# Edits to a nanobody designed against ENPP4

The target was human ectonucleotide pyrophosphatase/phosphodiesterase 4 (ENPP4).

Target sequence: LPPKLLLVSFDGFRADYLKNYEFPHLQNFIKEGVLVEHVKNVFITKTFPNHYSIVTGLYEESHGIVANSMYDAVTKKHFSDSNDKDPFWWNEAVPIWVTNQLQENRSSAAAMWPGTDVPIHDTISSYFMNYNSSVSFEERLNNITMWLNNSNPPVTFATLYWEEPDASGHKYGPEDKENMSRVLKKIDDLIGDLVQRLKMLGLWENLNVIITSDHGMTQCSQDRLINLDSCIDHSYYTLIDLSPVAAILPKINRTEVYNKLKNCSPHMNVYLKEDIPNRFYYQHNDRIQPIILVADEGWTIVLNESSQKLGDHGYDNSLPSMHPFLAAHGPAFHKGYKHSTINIVDIYPMMCHILGLKPHPNNGTFGHTKCLLVDQWCI

Starting nanobody, numbered sequentially along the chain: EVQLVESGGGLVQPGGSLRLSCAASGFTFDDYWMSWVRQAPGKGLEWVADIKQDGSEKDYVDSVKGRFTISRDNAKKSLYLQMNSLRAEDTAVYYCAKEGYDILTGYSFDYRGQGTLVTVSS

Predicted structure:
């Protein structure tokens, strides 16, 4: 029988929350499985790009989901809350659930993972939920476990997405220990519920489970604002995305727009597209705009003089505050093993190995994760 | 279009009470957590309280616990804040806010009304 894998994301789960808060249920999960303490995610450190990088093994420039807000100048399409289900945006890569369910006698299931309610290469997840943030974790878990337990052909790959602690991280900021402690306790209880449900249904012993996240969170402040309107008239450009990485489409000569922006703030780097640092792997896609602005950690680019968020993410992916973690348990994984760091793109070839799938060309390195797996020689 | 209209503010003596109301329209009110936030003169926004879609969970900033009660009436699409034992430091413009988590844009107090002024002064 093919092995089974459940991939779970708790959005915005900063790696050092594990050290700074109590997680009895997650710690039990880790003790009987594996932990990767830091996952180096892709730039920009936003939700849709990083979730797609996990399931494709590709940098954003290669999979085409380059931000949460995008513009394609050739087709004149905007990626937004009304247009994020257009397969056009997603078709530059093949996510693992598509590859999985195209295998003989296999299907895939999804509870809210980004992209799983889209027909990518004319293939939508075999079982899925349309995205709706009002749907409880319990209902998402009920659907996933029902599909894992009762489907024909069997579900061999399943995904589950939850919006916390990202939502609360934005609301309170990661430095609000009282509120974040309450939120993180609720998440730990959900992990306990997940494990208990899998045990009660007889799925636990033969199911591989990965619990991870897309990015972390950093503290913002009304004292750390970059007011873009004070530097440049809005009529000179179209704003595709604002903060902390602004995407600027010039309406006039690009060099003139760049010159107006380059001295706007010492807390912001201004890049022409060809000058974006190579280490970001964020240049070779038409959806990346001609000018990007990258705020320093904890700084917010605004048009008016206020910001609604006390925490944010999207910053430089070298920042530890932007890094999530990865924990895993199941027959493919060692018990009690800790690993320091992997790249988020490494998760894809590892998952393909566990599922017996041939990976598409990707940026991950299987060798980085082989020490997590029982069937591999770890040197 | 989302509209939030606050009312019920005014001048009150310390120890007094006020009840703030917020009428909501332009969205499916029952689908969202709702908040009260406030802005004291010369200060930034402070979150005061929020309430879950079905009213089953309520949270408060420590400074108002035991004195303020948030509630909602989903049939009337209305949010309320009962403020008792008011203090001078509660003086602020109070805003009703729609909390939202959009997977693309993240968490925000996505919409705020124009606010209602509460002044606590002897």
């Amino acid at each position: 029988l093919p092995p089974k894998l459940l991939l779970v994301s708790f959005d915005g789960f900063r790696a050092d929350y594990l050290k700074n808060y109590e997680f009895p249920h997650l710690q039990n999960f880790i003790k009987e499985g594996v932990l990767v303490e830091h996952v180096k995610n892709v730039f920009i450190t936003k939700t849709f790009p990083n979730h797609y990088s996990i399931v494709t093994g590709l940098y954003e420039e290669s999979h085409g989901i380059v931000a949460n807000s995008m513009y394609d100048a050739v087709t004149k399409k905007h990626f937004s809350d009304s247009n994020d289900k257009d397969p056009f945006w997603w078709n530059e890569a093949v996510p693992i659930w598509v590859t999985n369910q195209l295998q003989e006698n296999r299907s895939s299931a999804a509870a809210m993972w980004p992209g799983t309610d889209v027909p990518i290469h004319d293939t939508i997840s075999s079982y899925f939920m349309n995205y709706n943030s009002s749907v409880s974790f319990e209902e998402r878990l009920n659907n996933i476990t029902m599909w894992l337990n009762n489907s024909n052909p069997p579900v061999t790959f399943a995904t589950l997405y939850w919006e916390e602690p990202d939502a609360s991280g934005h609301k309170y900021g990661p430095e609000d220990k009282e509120n974040m402690s309450r939120v993180l306790k609720k998440i730990d209880d959900l992990i306990g519920d997940l494990v208990q449900r899998l045990k009660m249904l007889g799925l636990w012993e033969n199911l591989n489970v990965i619990i991870t996240s897309d990015h972390g969170m950093t503290q913002c402040s009304q004292d750390r604002l970059i007011n873009l309107d004070s530097c440049i008239d809005h009529s000179y450009y179209t704003l595709i995305d604002l903060s902390p990485v602004a995407a600027i489409l010039p309406k006039i000569n690009r060099t003139e727009v760049y010159n107006k922006l380059k001295n706007c703030s010492p807390h912001m780097n201004v890049y022409l597209k060809e000058d974006i640092p190579n280490r970001f792997y964020y240049q070779h896609n038409d959806r990346i705009q001609p000018i990007i602005l990258v705020a320093d950690e904890g700084w917010t680019i605004v048009l008016n003089e206020s910001s609604q968020k006390l925490g944010d993410h999207g910053y430089d992916n070298s920042l530890p505050s932007m890094h999530p973690f990865l924990a895993a348990h199941g027959p493919a994984f060692h018990k009690g093993y800790k690993h320091s760091t992997i790249n988020i793109v490494d998760i894809y070839p590892m998952m393909c190995h566990i599922l017996g799938l041939k990976p598409h060309p990707n940026n991950g390195t299987f060798g980085h994760t082989k020490c997590l797996l029982v069937d591999q020689w770890c040197i | 279009e989302v509209q939030l209209v606050e009312s019920g503010g005014g001048l009150v003596q310390p120890g007094g009470s006020l009840r703030l109301s917020c009428a909501a329209s332009g969205f499916t009110f029952d689908d969202y957590w709702m908040s009260w936030v406030r802005q004291a003169p010369g200060k930034g926004l402070e979150w005061v309280a929020d309430i879950k879609q079905d009213g089953s969970e309520k949270d408060y900033v420590d400074s108002v616990k035991g004195r303020f009660t948030i509630s909602r009436d989903n049939a009337k699409k209305s949010l309320y804040l009962q403020m008792n034992s008011l203090r001078a430091e509660d003086t602020a413009v109070y805003y009703c806010a729609k909390e939202g988590y959009d997977i693309l844009t993240g968490y925000s107090f996505d919409y705020r009304g124009q606010g209602t002024l509460v002044t606590v002064s002897s």

All structures and outcomes described here were predicted by a model, not measured in experiments.

## Trial 1: Trp33 to Tyr, Lys52 to Ser

With Trp33 to Tyr in CDR1 and Lys52 to Ser in CDR2, affinity was estimated to be as poor as that of the starting design. Neither binder could be placed reliably on the target, so contacts could not be compared. The starting design remained the incumbent.

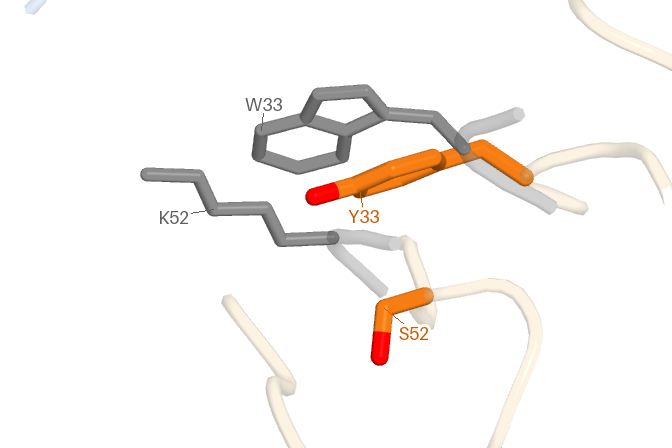
Trp33 to Tyr and Lys52 to Ser, with old side chains gray and new ones orange; target residues, otherwise blue, are too distant to appear. Dashes in these pictures mark polar contacts in a single prediction; the text goes by what most predictions agree on, which may be fewer bonds.

## Trial 2: Trp33 to Ala, Gly100 to Ser

The predicted outcome of Trp33 to Ala in CDR1 and Gly100 to Ser in CDR3 was no change in target engagement. The binding mode stayed uncertain, but this variant became the incumbent and both edits were carried forward.

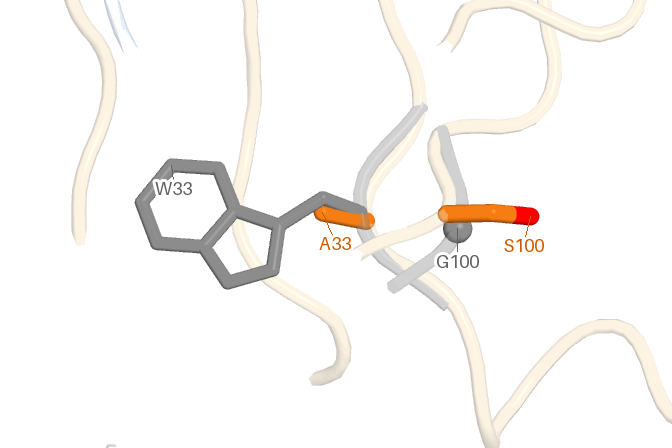
Trp33 to Ala and Gly100 to Ser, with the old binder superimposed on the new pose.

## Trial 3: Lys52 to Tyr, Asp59 to Tyr

This trial examined Lys52 to Tyr and Asp59 to Tyr, both in CDR2. Predicted binding was enhanced, and both were kept. A defined pose emerged, with binder Tyr59 lying against target Tyr172, Asn179 and Arg182, while binder Tyr52 had no consistent partner. An aromatic ring plausibly suited the flat tyrosine and arginine surfaces, although removing Lys52 may also have helped near this basic patch.

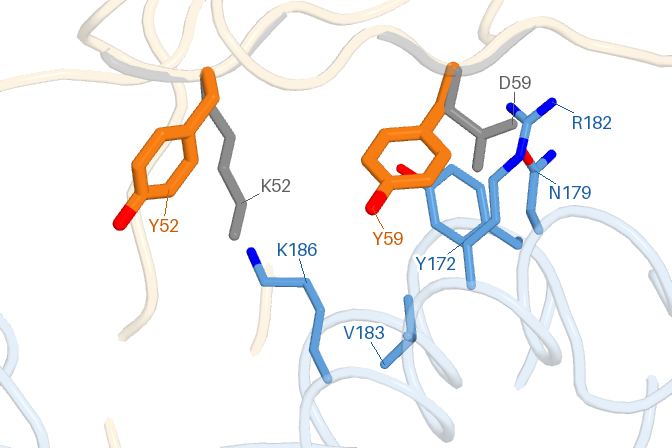
Asp59 to Tyr and Lys52 to Tyr near target Tyr172, Asn179 and Arg182, with the old binder superimposed on the new pose.

## Trial 4: Ile103 to Phe, Tyr107 to Asp

Following Ile103 to Phe and Tyr107 to Asp in CDR3, the modelled complex showed severely impaired binding, and the incumbent stood. Binder Ile103 had rested on target Phe48, Tyr131 and Tyr161, and binder Tyr107 on target His170 and Lys171. The variant had no reliable pose. Losing the ring at position 107 may have removed useful packing, but the edits were not tested separately.

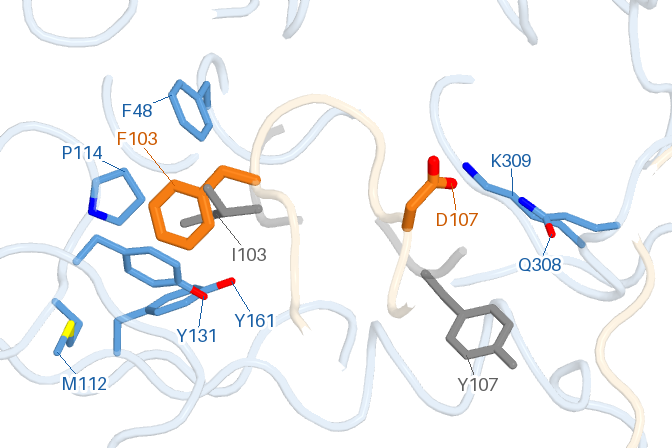
Ile103 to Phe and Tyr107 to Asp, with target Phe48, Tyr131, Tyr161 and Gln308.

## Trial 5: Tyr32 to Ser, Tyr52 to Trp

Once Tyr32 to Ser in CDR1 and Tyr52 to Trp in CDR2 were made, the binder was expected to grip more tightly, and it became the incumbent. Position 32 made no stable contact in either form. Unlike the tyrosine, Trp52 hydrogen-bonded to target Tyr172 and packed against Lys186, possibly through the longer reach of its indole. Nearby, the packing of binder Asp50 moved from target Lys171 to Tyr172.

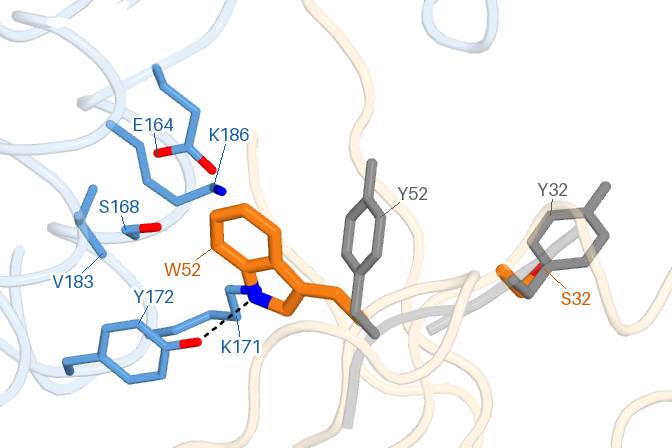
Tyr52 to Trp and Tyr32 to Ser, with target Lys171, Tyr172 and Lys186.

## Trial 6: Glu57 to Arg, Tyr59 to Asp, Leu104 to Thr, Phe109 to Thr

With Glu57 to Arg and Tyr59 to Asp in CDR2, plus Leu104 to Thr and Phe109 to Thr in CDR3, affinity was estimated to be far below the incumbent's. None was kept.

The pose shifted. Binder Glu57 had formed salt bridges with target Arg182 and Lys186, whereas Arg57 paired with target Asp189. Binder Asp59 gave up the tyrosine's broad packing and bridged to target Lys186, but sat near the like-charged Asp189. Binder Thr104 lost contact with target Phe79, and position 109 with target Gln308. Altered charges and smaller side chains could both have contributed.

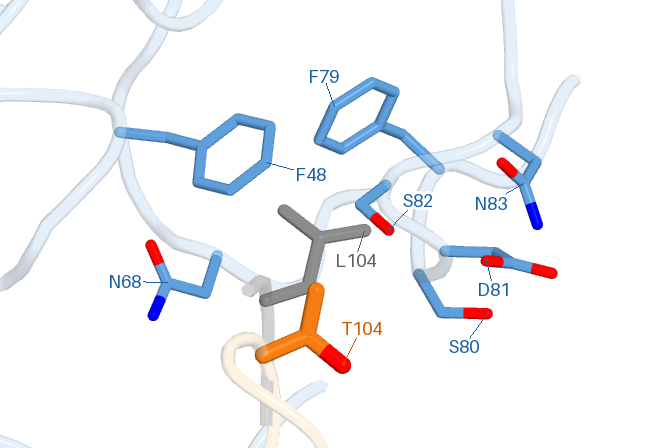
Leu104 to Thr, with target Phe48, Asn68, Phe79 and Asp81.

## Trial 7: Tyr59 to Ile, Leu104 to Trp

The computed outcome of Tyr59 to Ile and Leu104 to Trp was a large loss of engagement, leaving the incumbent in place. The variant could not be positioned with confidence. Binder Leu104 had fitted among target Phe48, Asn68, Phe79, Asp81 and Ser82, where a rigid indole may have been too bulky. Alternatively, isoleucine may have been a poor substitute for the ring at position 59.

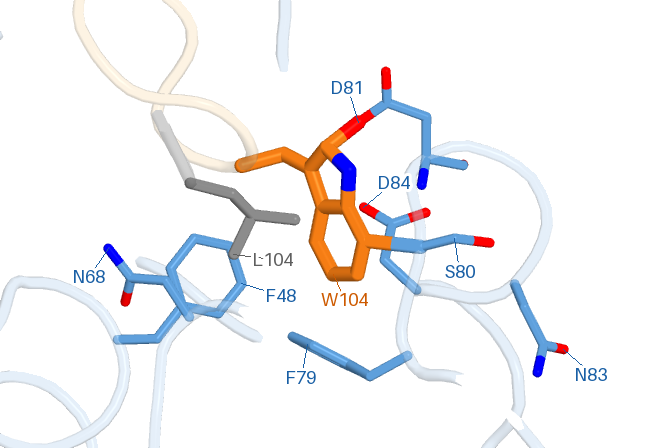
Leu104 to Trp, with target Phe48, Asn68, Phe79 and Asp81.

## Trial 8: Ser32 to Tyr, Trp52 to Tyr, Asp102 to Asn, Ile103 to Trp

Here the reversions Ser32 to Tyr and Trp52 to Tyr were examined with Asp102 to Asn and Ile103 to Trp in CDR3. Predicted binding was enhanced, and all four were carried forward.

Binder Trp103 kept the isoleucine's contacts with target Phe48, Pro114, Tyr131 and Tyr161 and also reached Met112 and Trp113. Binder Asn102 lost the aspartate's hydrogen bond to target Ser82 and only grazed Asp81 and Tyr131. Position 52 lost its hydrogen bond to target Tyr172. Fuller occupation of the hydrophobic pocket, perhaps with less negative charge near target Asp81, may have outweighed these losses.

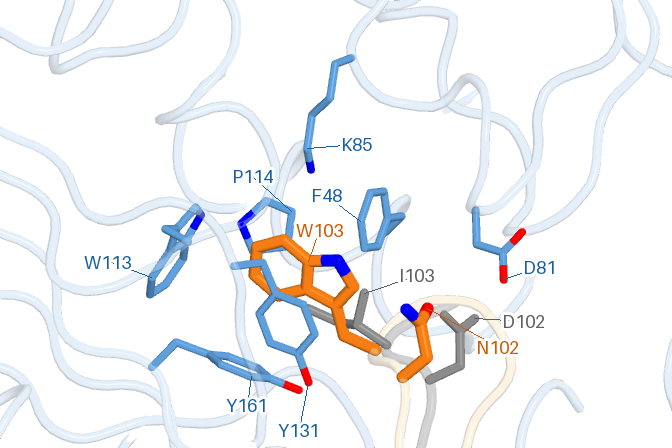
Ile103 to Trp and Asp102 to Asn, with target Phe48, Asp81, Trp113 and Tyr131.

## Trial 9: Leu104 to Met

Following Leu104 to Met in CDR3, the modelled complex showed essentially unchanged binding, and the edit was dropped. Methionine preserved the leucine's packing and backbone hydrogen bond to target Asn68, and added contact with target Ser80. A longer nonpolar chain apparently offered little here.

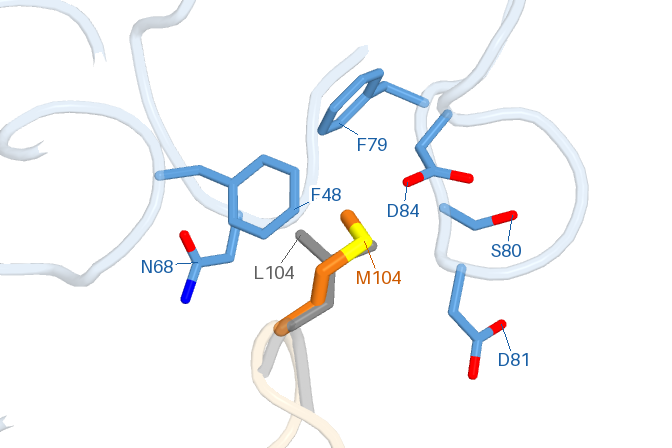
Leu104 to Met, with target Phe48, Asn68, Phe79 and Ser80.

## Trial 10: Leu104 to Gln, Tyr107 to Phe, Tyr111 to His

Once Leu104 to Gln, Tyr107 to Phe and Tyr111 to His were made in CDR3, the binder was predicted to hold the target more tightly, and it became the incumbent.

Binder Gln104 no longer touched target Phe79 or Asp84, but its amide hydrogen-bonded to the backbone of target Asn68 and Asp81, which a leucine side chain cannot do. Binder Phe107 still lay against target Lys171, suggesting that the hydroxyl was dispensable, and position 111 lost a marginal contact with target Gln308. The backbone of binder Trp103 also gained a hydrogen bond to target Tyr131. The new polar contacts were a plausible explanation, though no edit was isolated.

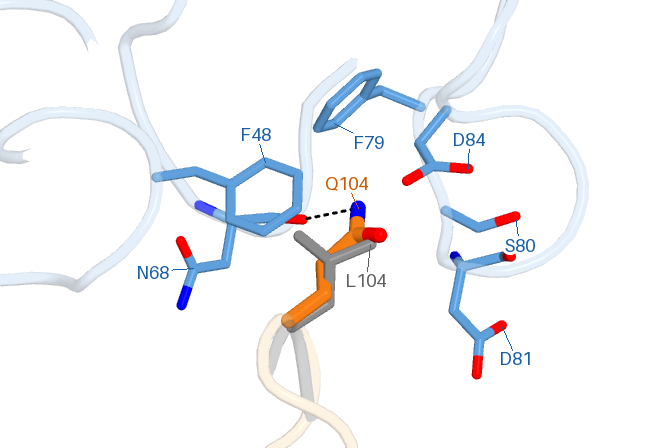
Leu104 to Gln, with target Phe48, Asn68, Ser80 and Asp81.

## Trial 11: Ala33 to Asp, Tyr52 to Trp

With Ala33 to Asp in CDR1 and Tyr52 to Trp in CDR2, affinity was estimated to be close to the incumbent's, and neither edit was kept. Binder Asp33 formed a salt bridge with target Lys171 where alanine had no stable contact, and Trp52 again hydrogen-bonded to target Tyr172. Losses elsewhere, including the backbone hydrogen bond from binder Tyr101 to target Ser133, may have offset these gains.

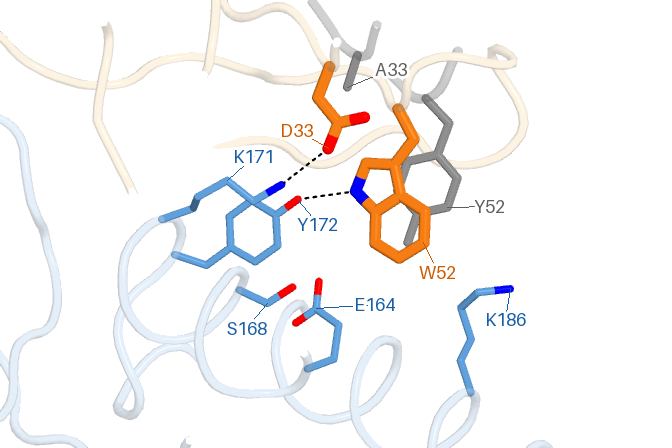
Tyr52 to Trp and Ala33 to Asp, with target Lys171, Tyr172 and Lys186.

## Trial 12: Tyr52 to Trp, Trp103 to Ile, Gln104 to Arg

The predicted outcome of Tyr52 to Trp, Trp103 to Ile and Gln104 to Arg was a loss of engagement, so the incumbent stayed. Binder Trp52 gained its hydrogen bond to target Tyr172, and Arg104 traded a hydrogen bond to the backbone of target Asp81 for a salt bridge with that residue. Binder Ile103, however, lost contact with target Met112 and Trp113 and the backbone hydrogen bond to Tyr131. As in trial 8, filling this pocket appeared to matter more than the hydrogen bond at position 52.

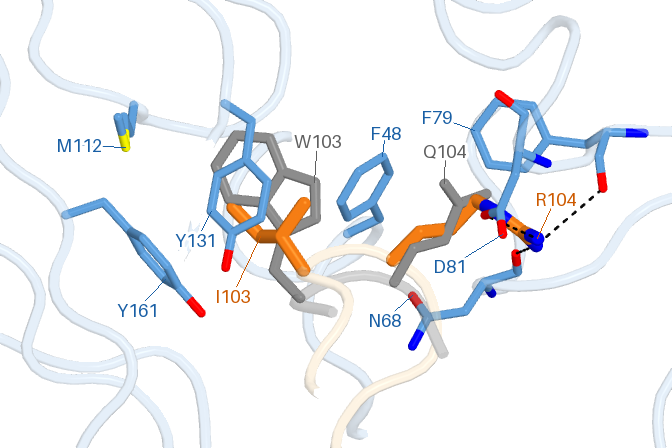
Gln104 to Arg and Trp103 to Ile, with target Phe48, Asp81, Met112 and Tyr131.

## Trial 13: Tyr101 to Lys, Asn102 to Arg, Trp103 to Met

This trial examined Tyr101 to Lys, Asn102 to Arg and Trp103 to Met in CDR3. Computed binding was greatly diminished, and the edits were discarded. No dependable pose remained. Binder Tyr101 had packed against target Glu163 and Ala167 and hydrogen-bonded to Asp166, whereas binder Asn102 had made only slight contact. Removing the rings at 101 and 103 probably cost the loop its anchors, although the added positive charge may also have mattered.

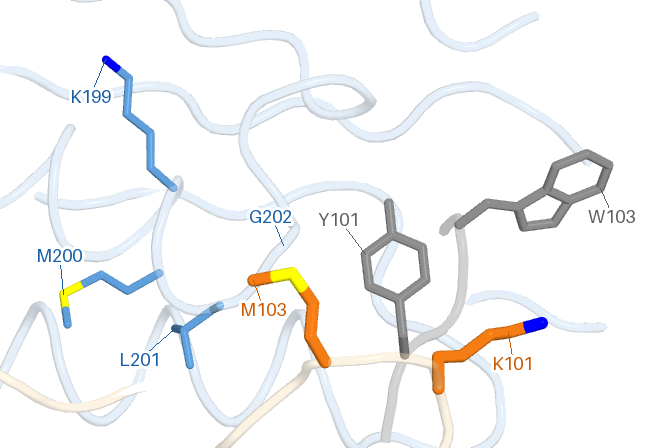
Trp103 to Met and Tyr101 to Lys near target Lys199, Met200, Leu201 and Gly202, with the old binder superimposed on the new pose.

## Trial 14: Asp54 to Ser, Thr105 to Arg

Following Asp54 to Ser in CDR2 and Thr105 to Arg in CDR3, the modelled complex showed about the same binding, and the incumbent was retained. Position 54 had no steady partner before or after. Binder Arg105 added a salt bridge to the threonine's packing against target Asp81. Among other rearrangements, binder Glu57 lost its bridge to target Arg182, possibly cancelling the gain.

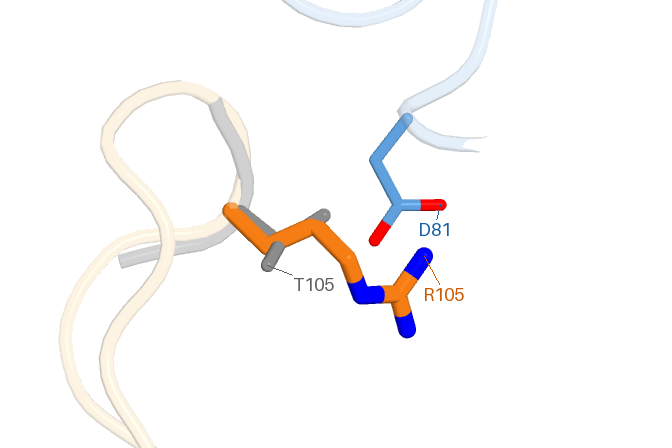
Thr105 to Arg, with target Asp81.

## The final design and what the predictions favored

The best design overall came from trial 10, with a confidently modelled interface and far better predicted binding than the start. Its net edits were Trp33 to Ala, Lys52 to Tyr, Asp59 to Tyr, Gly100 to Ser, Asp102 to Asn, Ile103 to Trp, Leu104 to Gln, Tyr107 to Phe and Tyr111 to His.

Final sequence: EVQLVESGGGLVQPGGSLRLSCAASGFTFDDYAMSWVRQAPGKGLEWVADIYQDGSEKYYVDSVKGRFTISRDNAKKSLYLQMNSLRAEDTAVYYCAKESYNWQTGFSFDHRGQGTLVTVSS

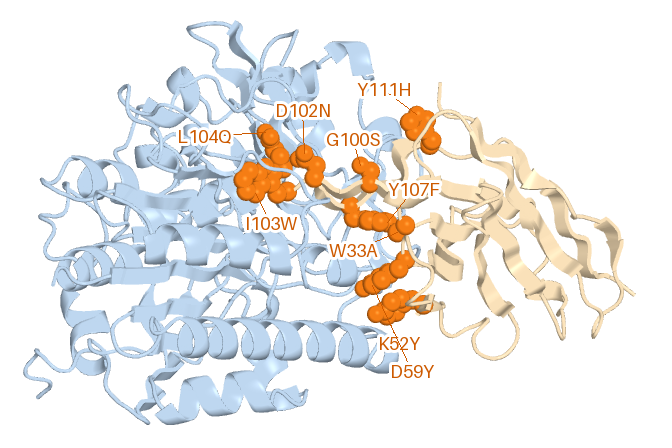
The final complex, with the target pale blue, the binder pale orange and side chains that differ from the start as orange spheres.

In CDR3, the predictions favored tryptophan at 103 to fill the pocket lined by target Phe48, Met112, Trp113, Pro114, Tyr131 and Tyr161. They also favored glutamine at 104 to bond with the target backbone, tyrosine at 101 beside target Asp166, and a ring at 107 against target Lys171. In CDR2, they favored tyrosine at 59 against target Tyr172 and Arg182, with either tyrosine or tryptophan at 52. Acidic side chains matched the target's basic patch: binder Asp50 and Glu99 paired with target Lys171, and binder Glu57 with target Arg182 and Lys186.

The predictions disfavored variants that removed the rings at 59, 101, 103 or 107, reversed the charge at 57, or placed tryptophan at 104, although each of these edits came with others. Additional salt bridges from positions 33 and 105 brought no net predicted benefit.